The target is PagR, a transcriptional repressor from Planctomycetota, and the sequence used here may be just one domain of it. The binder is a 113-residue nanobody.

Target sequence: MTKAVSKRPSKALIHQDNDQLAGMAWGIAHPVRVQILQILCTGDCCGCGQIVDCLPLAQSTVSQHLKILCKSGLVKAEQQGNRTIYSVDRDQLERLKTLVQTFDQVCVC

Starting nanobody: QVQLQESGGGLVQPGGSLRLSCAASGTNFGRSLFGWYRQAPGKERELVASIFYGNGAVYAESVEGRFTISRDNVKNTLYLQMNSLKPEDTAMYYCRDLITKSWGQGTQVTVSS

Co-folded model of the target and the binder:
């Protein structure tokens, strides 16, 4: 899997972009996860319980979706006392926008 | 400041339909998230449907396929179309702005023969 970084030129960076785009796209490939992102973008829902209050879904279902979103890189989880606080990673959201725009820039049809 | 007013409840026979309305003011309606909740006698209040900007909706399993939540951003009005109503749907129905946590006063729906 991993090799010495000095032996991986700019192609390793390009390959990383595809993996990153695919991971983020997987994170939003479900309507519920898009809805969770919208909830988090309002700034009013930070914990799992607050997100569950906005959705007609069981807490375990919401928690599974949050785990997928965190793995995608689009959502950050931070421990604050005895509870976990979720937020959108704005840098990764901007990164996703940029990566998708690359297709638009090179697509001629 | 945020004001939510439900209407459209009533008495209906099993298998019938009702359309609930929720007029909203004092909110950034087009950018807010809304839900319809219900509370049957002796039960806890439950969220049955939610909707966000961009028209995505999620439904509780008990109402999926029978209820449709929608919004009119020109009229600042939230709707719940309820079809194939069952006695189990009898409840006080409330709209809620999920961002401000504001509640409406509720409208009664009674499904009985």
């Amino acid at each position: 899997m991993t090799k010495a970084v000095s032996k991986r030129p700019s192609k390793a960076l390009i390959h990383q972009d595809n993996d990153q785009l695919a991971g983020m796209a997987w994170g939003i490939a479900h309507p519920v996860r898009v809805q969770i992102l919208q909830i988090l973008c309002t700034g009013d829902c930070c914990g799992c319980g607050q997100i569950v209050d906005c959705l007609p879904l069981a807490q375990s279902t919401v928690s599974q979706h949050l785990k997928i979103l965190c793995k995608s890189g689009l959502v950050k989880a931070e421990q604050q006392g005895n509870r976990t606080i979720y937020s959108v990673d704005r840098d990764q959201l901007e990164r996703l926008k940029t990566l998708v725009q690359t297709f638009d820039q090179v697509c001629v049809c | 400041q945020v004001q939510l007013q439900e209407s459209g409840g009533g008495l209906v026979q099993p298998g019938g339909s009702l359309r609930l309305s929720c007029a909203a003011s004092g909110t950034n309606f087009g950018r807010s998230l809304f839900g319809w909740y219900r509370q049957a006698p002796g039960k806890e209040r439950e969220l049955v449907a939610s909707i966000f900007y961009g028209n995505g909706a999620v439904y509780a399993e008990s109402v999926e396929g029978r209820f449709t939540i929608s919004r009119d951003n020109v009229k600042n009005t939230l709707y719940l179309q309820m079809n194939s109503l069952k006695p189990e749907d009898t409840a006080m129905y409330y709209c809620r702005d999920l961002i401000t946590k504001s509640w409406g006063q509720g409208t009664q729906v009674t499904v009985s023969s």

The site on PagR includes the helical residues V32, V34, Q35, Q38, I39, C41, T42, D53 and C54, and the loop residues L55, P56 and L57. Numbering runs sequentially along each chain and follows no antibody scheme.

Nothing here has been assayed: structures and effects on binding are all model predictions. Each step makes one substitution in the reference, the best nanobody so far, which begins as the starting design.

## Step 1: I99L

The binder's I99, in CDR3, packs against the target's T42. Is I99L tolerated without loss of affinity?

Yes, predicted affinity is about the same, and the reference stays. Leucine keeps the size and hydrophobicity of isoleucine, but the model cannot place it reliably, so the contact is in doubt.

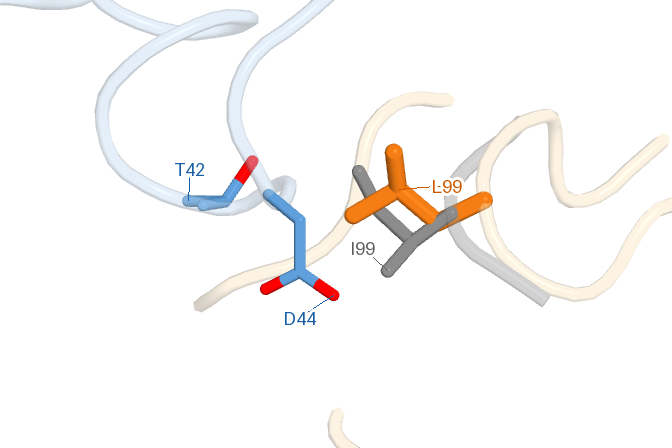
I99L beside target T42 and D44, with the old side chain gray, the new one orange and target residues blue. Throughout, dashed lines are the polar contacts of just the one model drawn; some don't hold up in repeat predictions, and the text doesn't count them.

## Step 2: Y59A

The binder's Y59, in CDR2, only grazes the target's P56. Following Y59A, how does binding compare with the reference?

It is predicted to be comparable, and Y59 stays. The alanine's placement is uncertain, but the ring probably contributes little.

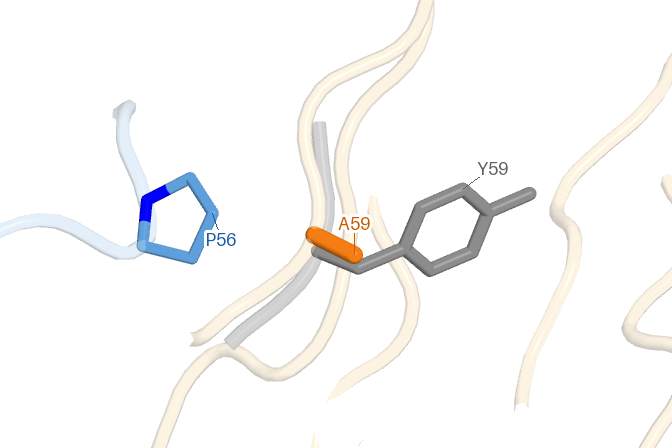
Y59A with target P56.

## Step 3: F52E

The binder's F52, in CDR2, rests on the target's Q35 and Q38. Is F52E beneficial, detrimental or neutral?

Detrimental, by prediction, and it is dropped. No dependable geometry emerges for the glutamate. Its charge may be costly to shield from water against these uncharged residues.

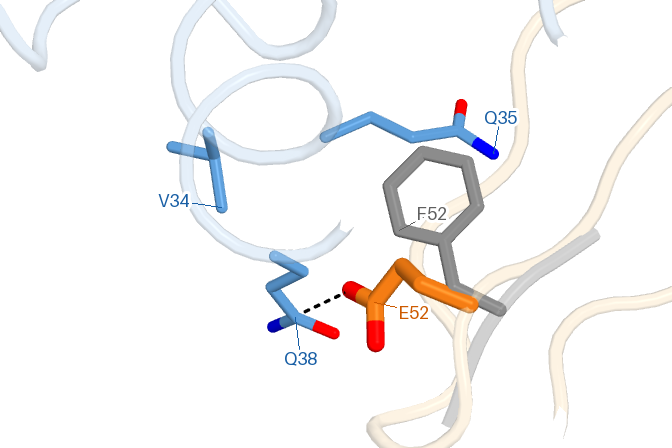
F52E with target V34, Q35 and Q38.

## Step 4: A57G

The binder's A57, in CDR2, makes no lasting target contact. Does A57G damage binding?

It doesn't; predicted binding improves, and this design becomes the reference. G57 brushes the target's Q35. The binder's V58 gains packing on target L55, while framework Y37 loses its hydrogen bond to the backbone of target D53. Glycine allows backbone shapes that alanine disfavors, which may let CDR2 settle more comfortably.

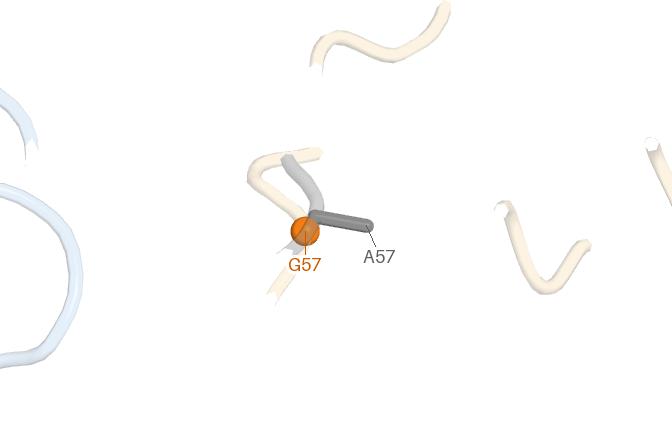
A57G, with no target residue near enough to be drawn.

## Step 5: Y59F

The binder's Y59 now lightly touches the target's P56 and L57. Can Y59F be made without losing affinity?

Yes, computed affinity is essentially unchanged, and the reference stands. F59 makes the same faint contacts. With both the hydroxyl and, earlier, the whole ring dispensable, this position looks peripheral.

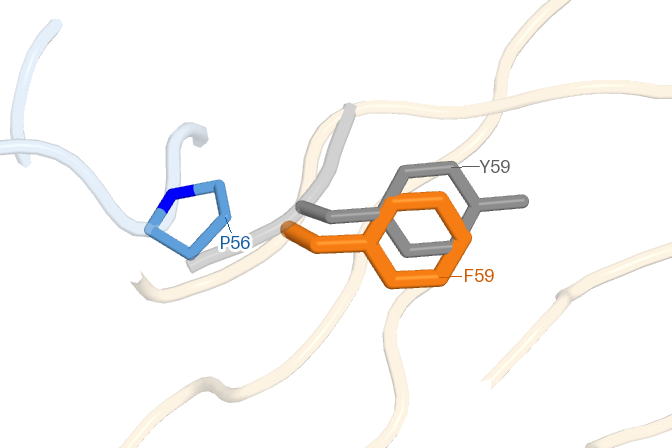
Y59F with target P56.

## Step 6: F52R

In the current reference, the binder's F52 lies against the target's Q38 and T42. How does F52R compare?

It is predicted to bind worse and is discarded. The model leaves the arginine's position unresolved. Both signs of charge have now cost binding, which suggests that a long, charged side chain is poorly accommodated here.

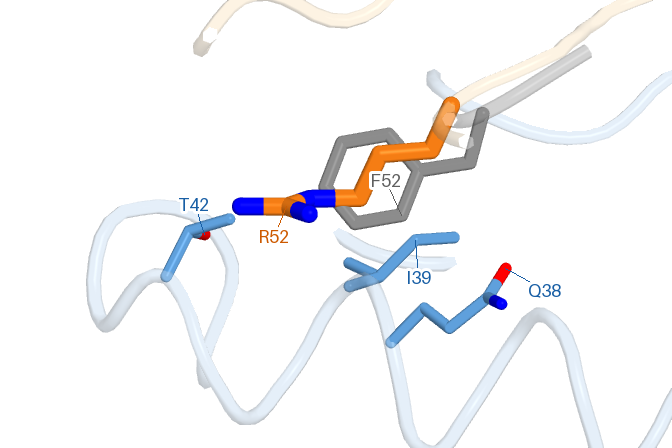
F52R with target Q38, I39 and T42.

## Step 7: V58Y

The binder's V58, in CDR2, nestles among the target's V32, Q35, L55, P56 and L57. Is V58Y beneficial, detrimental or neutral?

Strongly detrimental in the model, so valine stays. The tyrosine cannot be placed with confidence. This mostly hydrophobic niche suits a compact, branched side chain and is probably too tight for a phenol ring.

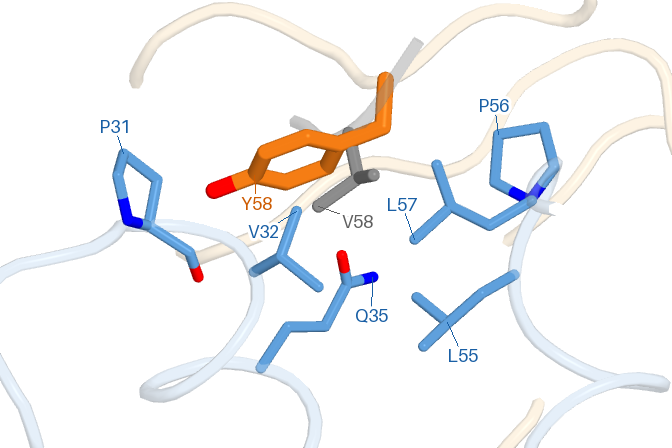
V58Y with target P31, V32, Q35, L55, P56 and L57.

## Step 8: F52G

The binder's F52 still packs on the target's Q38 and T42. Does F52G harm binding?

It doesn't; predicted binding improves greatly, and the reference now carries A57G/F52G. G52 only skims target Q35 and Q38, but the binder's neighboring Y53 gains hydrogen bonds, from its backbone to Q38 and from its side chain to the Q38 backbone.

Removing the ring probably gives the loop room or flexibility to fit the helix. That also agrees with the glutamate and arginine results, since both keep bulk and add charge. A side chain can touch the target and still be in the way.

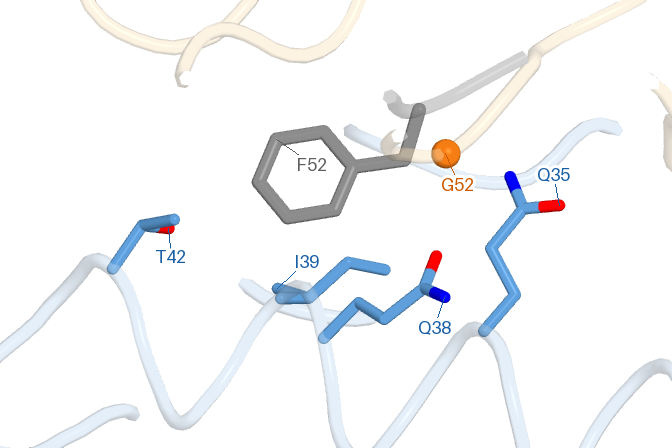
F52G with target Q35, Q38, I39 and T42.

## Step 9: L98T

The binder's L98, in CDR3, packs against the target's C54. Is L98T tolerated without loss of affinity?

No, predicted affinity falls, and leucine is kept. T98 still reaches C54, but a shorter, more polar side chain likely covers the fairly hydrophobic cysteine less well.

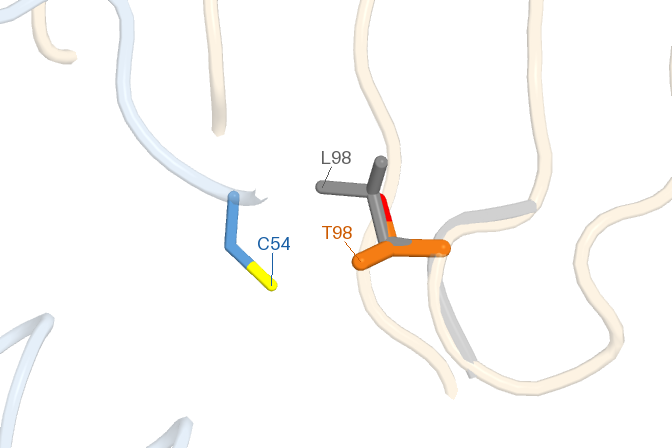
L98T with target C54.

## Step 10: G57H

The binder's G57 makes glancing contact with the target's Q35. Following G57H, how does the binder compare with the reference?

It is expected to bind far worse, and glycine stays. H57 touches Q35 just as lightly, but the binder's V58 loses its packing on Q35, and Y53 loses its bond to the backbone of target Q38. Glycine outperforms both alanine and histidine, so a side chain here probably distorts CDR2.

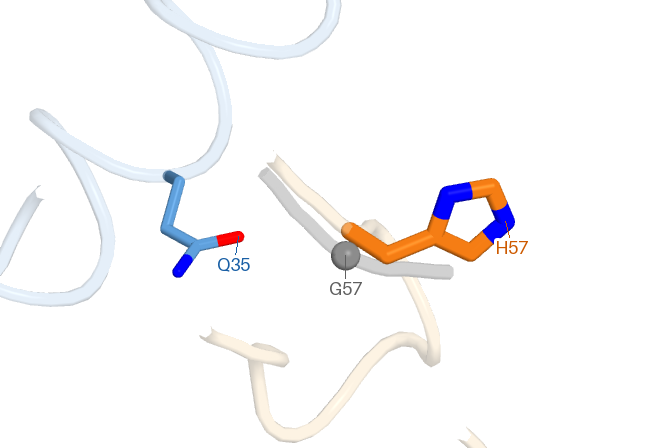
G57H with target Q35.

## Step 11: S50Y

The binder's S50, in CDR2, hydrogen-bonds to the target's Q35 and to the backbone of its C54. Would you call S50Y beneficial, detrimental or neutral?

Severely detrimental, as modelled, and it is set aside. The tyrosine's arrangement is unclear. It keeps a hydroxyl, but holds it much farther from the backbone, so it probably misses serine's partners and crowds the interface.

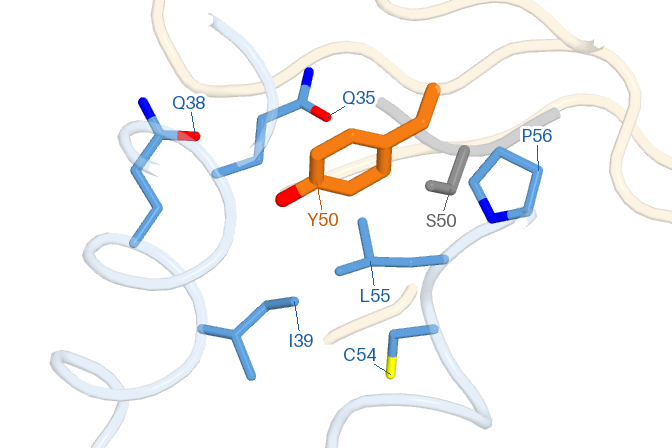
S50Y with target Q35, Q38, I39, C54, L55 and P56.

## Step 12: Y53E

The binder's Y53 packs on the target's Q38 and T42. Its backbone hydrogen-bonds to Q38, and its side chain to the Q38 backbone. Does Y53E damage binding?

It does; predicted binding suffers, and tyrosine remains. E53 keeps only the bond made by its own backbone. The lost packing, the lost side-chain bond or the new charge could each be responsible.

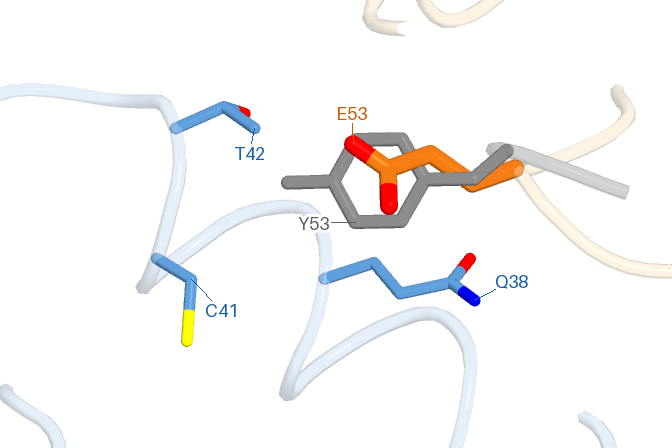
Y53E with target Q38, C41 and T42.

## Step 13: Y53F

The binder's Y53 has the same packing and hydrogen bonds with the target as before. Is Y53F tolerated without loss of affinity?

Yes, modelled affinity holds about level, and the reference is unchanged. F53 keeps its backbone bond to target Q38 and the packing on Q38 and T42, giving up only the hydroxyl's bond. The ring therefore seems to be what matters.

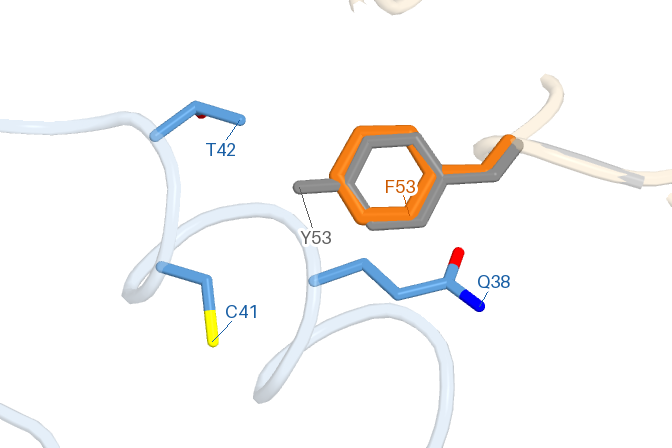
Y53F with target Q38, C41 and T42.

## Step 14: G56N

The binder's G56, in CDR2, just brushes the target's Q35. How does binding after G56N compare with the reference?

It is predicted to be similar, so G56 stays. N56 makes the same slight contact. Asparagine can adopt many of the turn shapes that glycine favors, which may explain the tolerance.

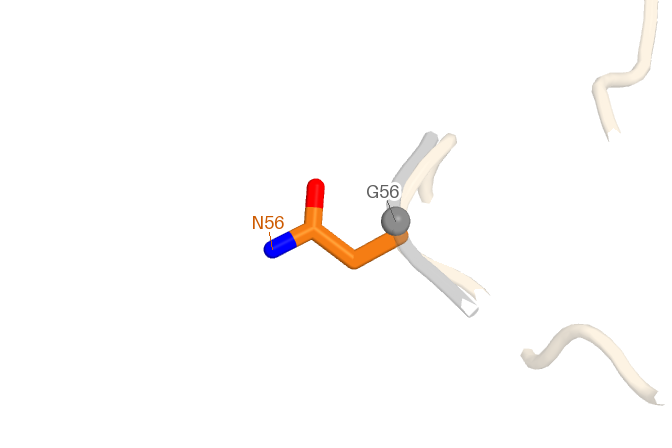
G56N, with no target residue within drawing range.

## Step 15: G54L

The binder's G54, in CDR2, has no consistent contact with the target. Is G54L beneficial, detrimental or neutral?

Beneficial, by prediction, and it joins the reference. L54 packs on the target's Q38 and hydrogen-bonds to it through the backbone. The binder's S50 gains a backbone bond to target Q35, while Y53 loses its bond to the Q38 backbone, which already looked expendable. Leucine probably helps by covering unused surface on the helix.

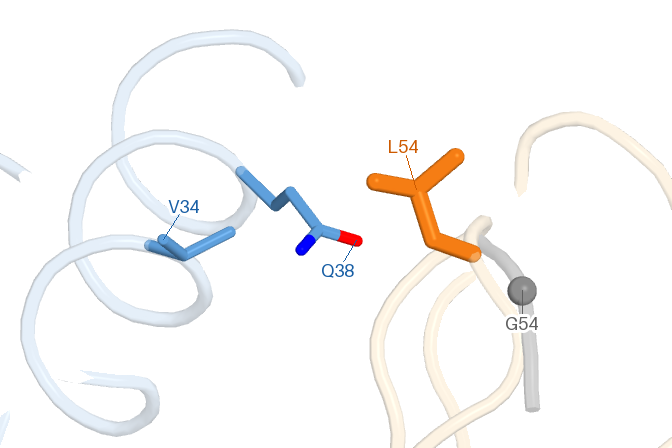
G54L with target V34 and Q38.

## Step 16: V58Y

With L54 in place, the binder's V58 still sits among the target's V32, Q35, L55, P56 and L57. Does V58Y damage binding in this setting?

It does; predicted binding again drops sharply, and valine is retained. Y58 hydrogen-bonds to the backbone of target P31 and packs on P31, V32, Q35 and P56, but misses L55 and L57. Elsewhere, the binder's L33 gains packing on target Q38, its Y37 regains the bond to target D53, and its S50 loses the backbone bond to Q35. The ring seems to shift the binder out of its fit, and the new contacts do not compensate.

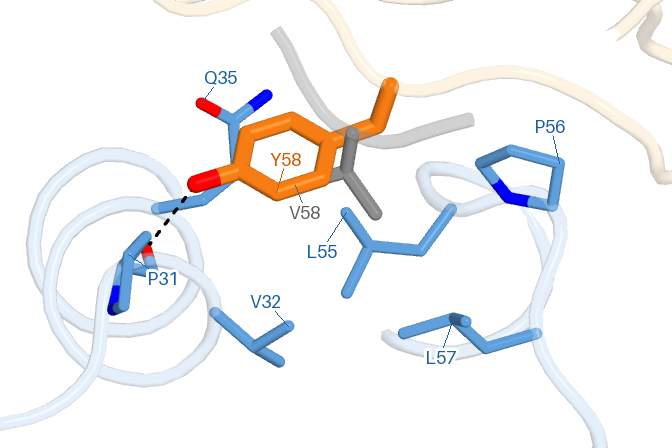
V58Y in the L54 design, with target P31, V32, Q35, L55, P56 and L57.

## The resulting design

The best design carries F52G/G54L/A57G, all in CDR2. It is predicted to bind far better than the start, with moderate confidence in the modelled interface.

Final sequence: QVQLQESGGGLVQPGGSLRLSCAASGTNFGRSLFGWYRQAPGKERELVASIGYLNGGVYAESVEGRFTISRDNVKNTLYLQMNSLKPEDTAMYYCRDLITKSWGQGTQVTVSS

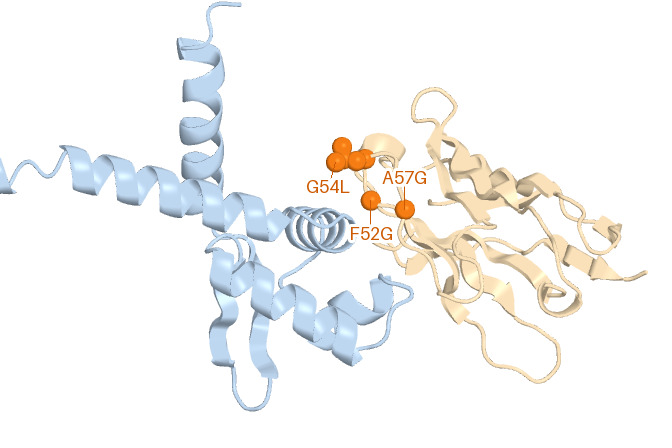
The whole final complex, with the target pale blue, the binder pale orange and the side chains that differ from the start as orange spheres.

## What PagR wants from a binder

The predictions favor a CDR2 that fits closely along the target's Q35 and Q38. On the binder, that means glycine at 52 and 57, serine at 50 to hydrogen-bond with target Q35 and C54, an aromatic ring at 53 over Q38 and T42, and leucine at 54 against Q38.

They also favor aliphatic packing, with valine at 58 in the niche around target V32 and L55 to L57, and leucine at 98 on C54. The binder's L33 on target I39 and L47 on C54 to P56 complete the interface, though neither is varied here. Binder positions 56, 59 and 99 accept the substitutions tried.

The predictions disfavor tyrosine at 50 or 58, bulk or charge at 52, a side chain at 57, glutamate at 53 and a short polar residue at 98.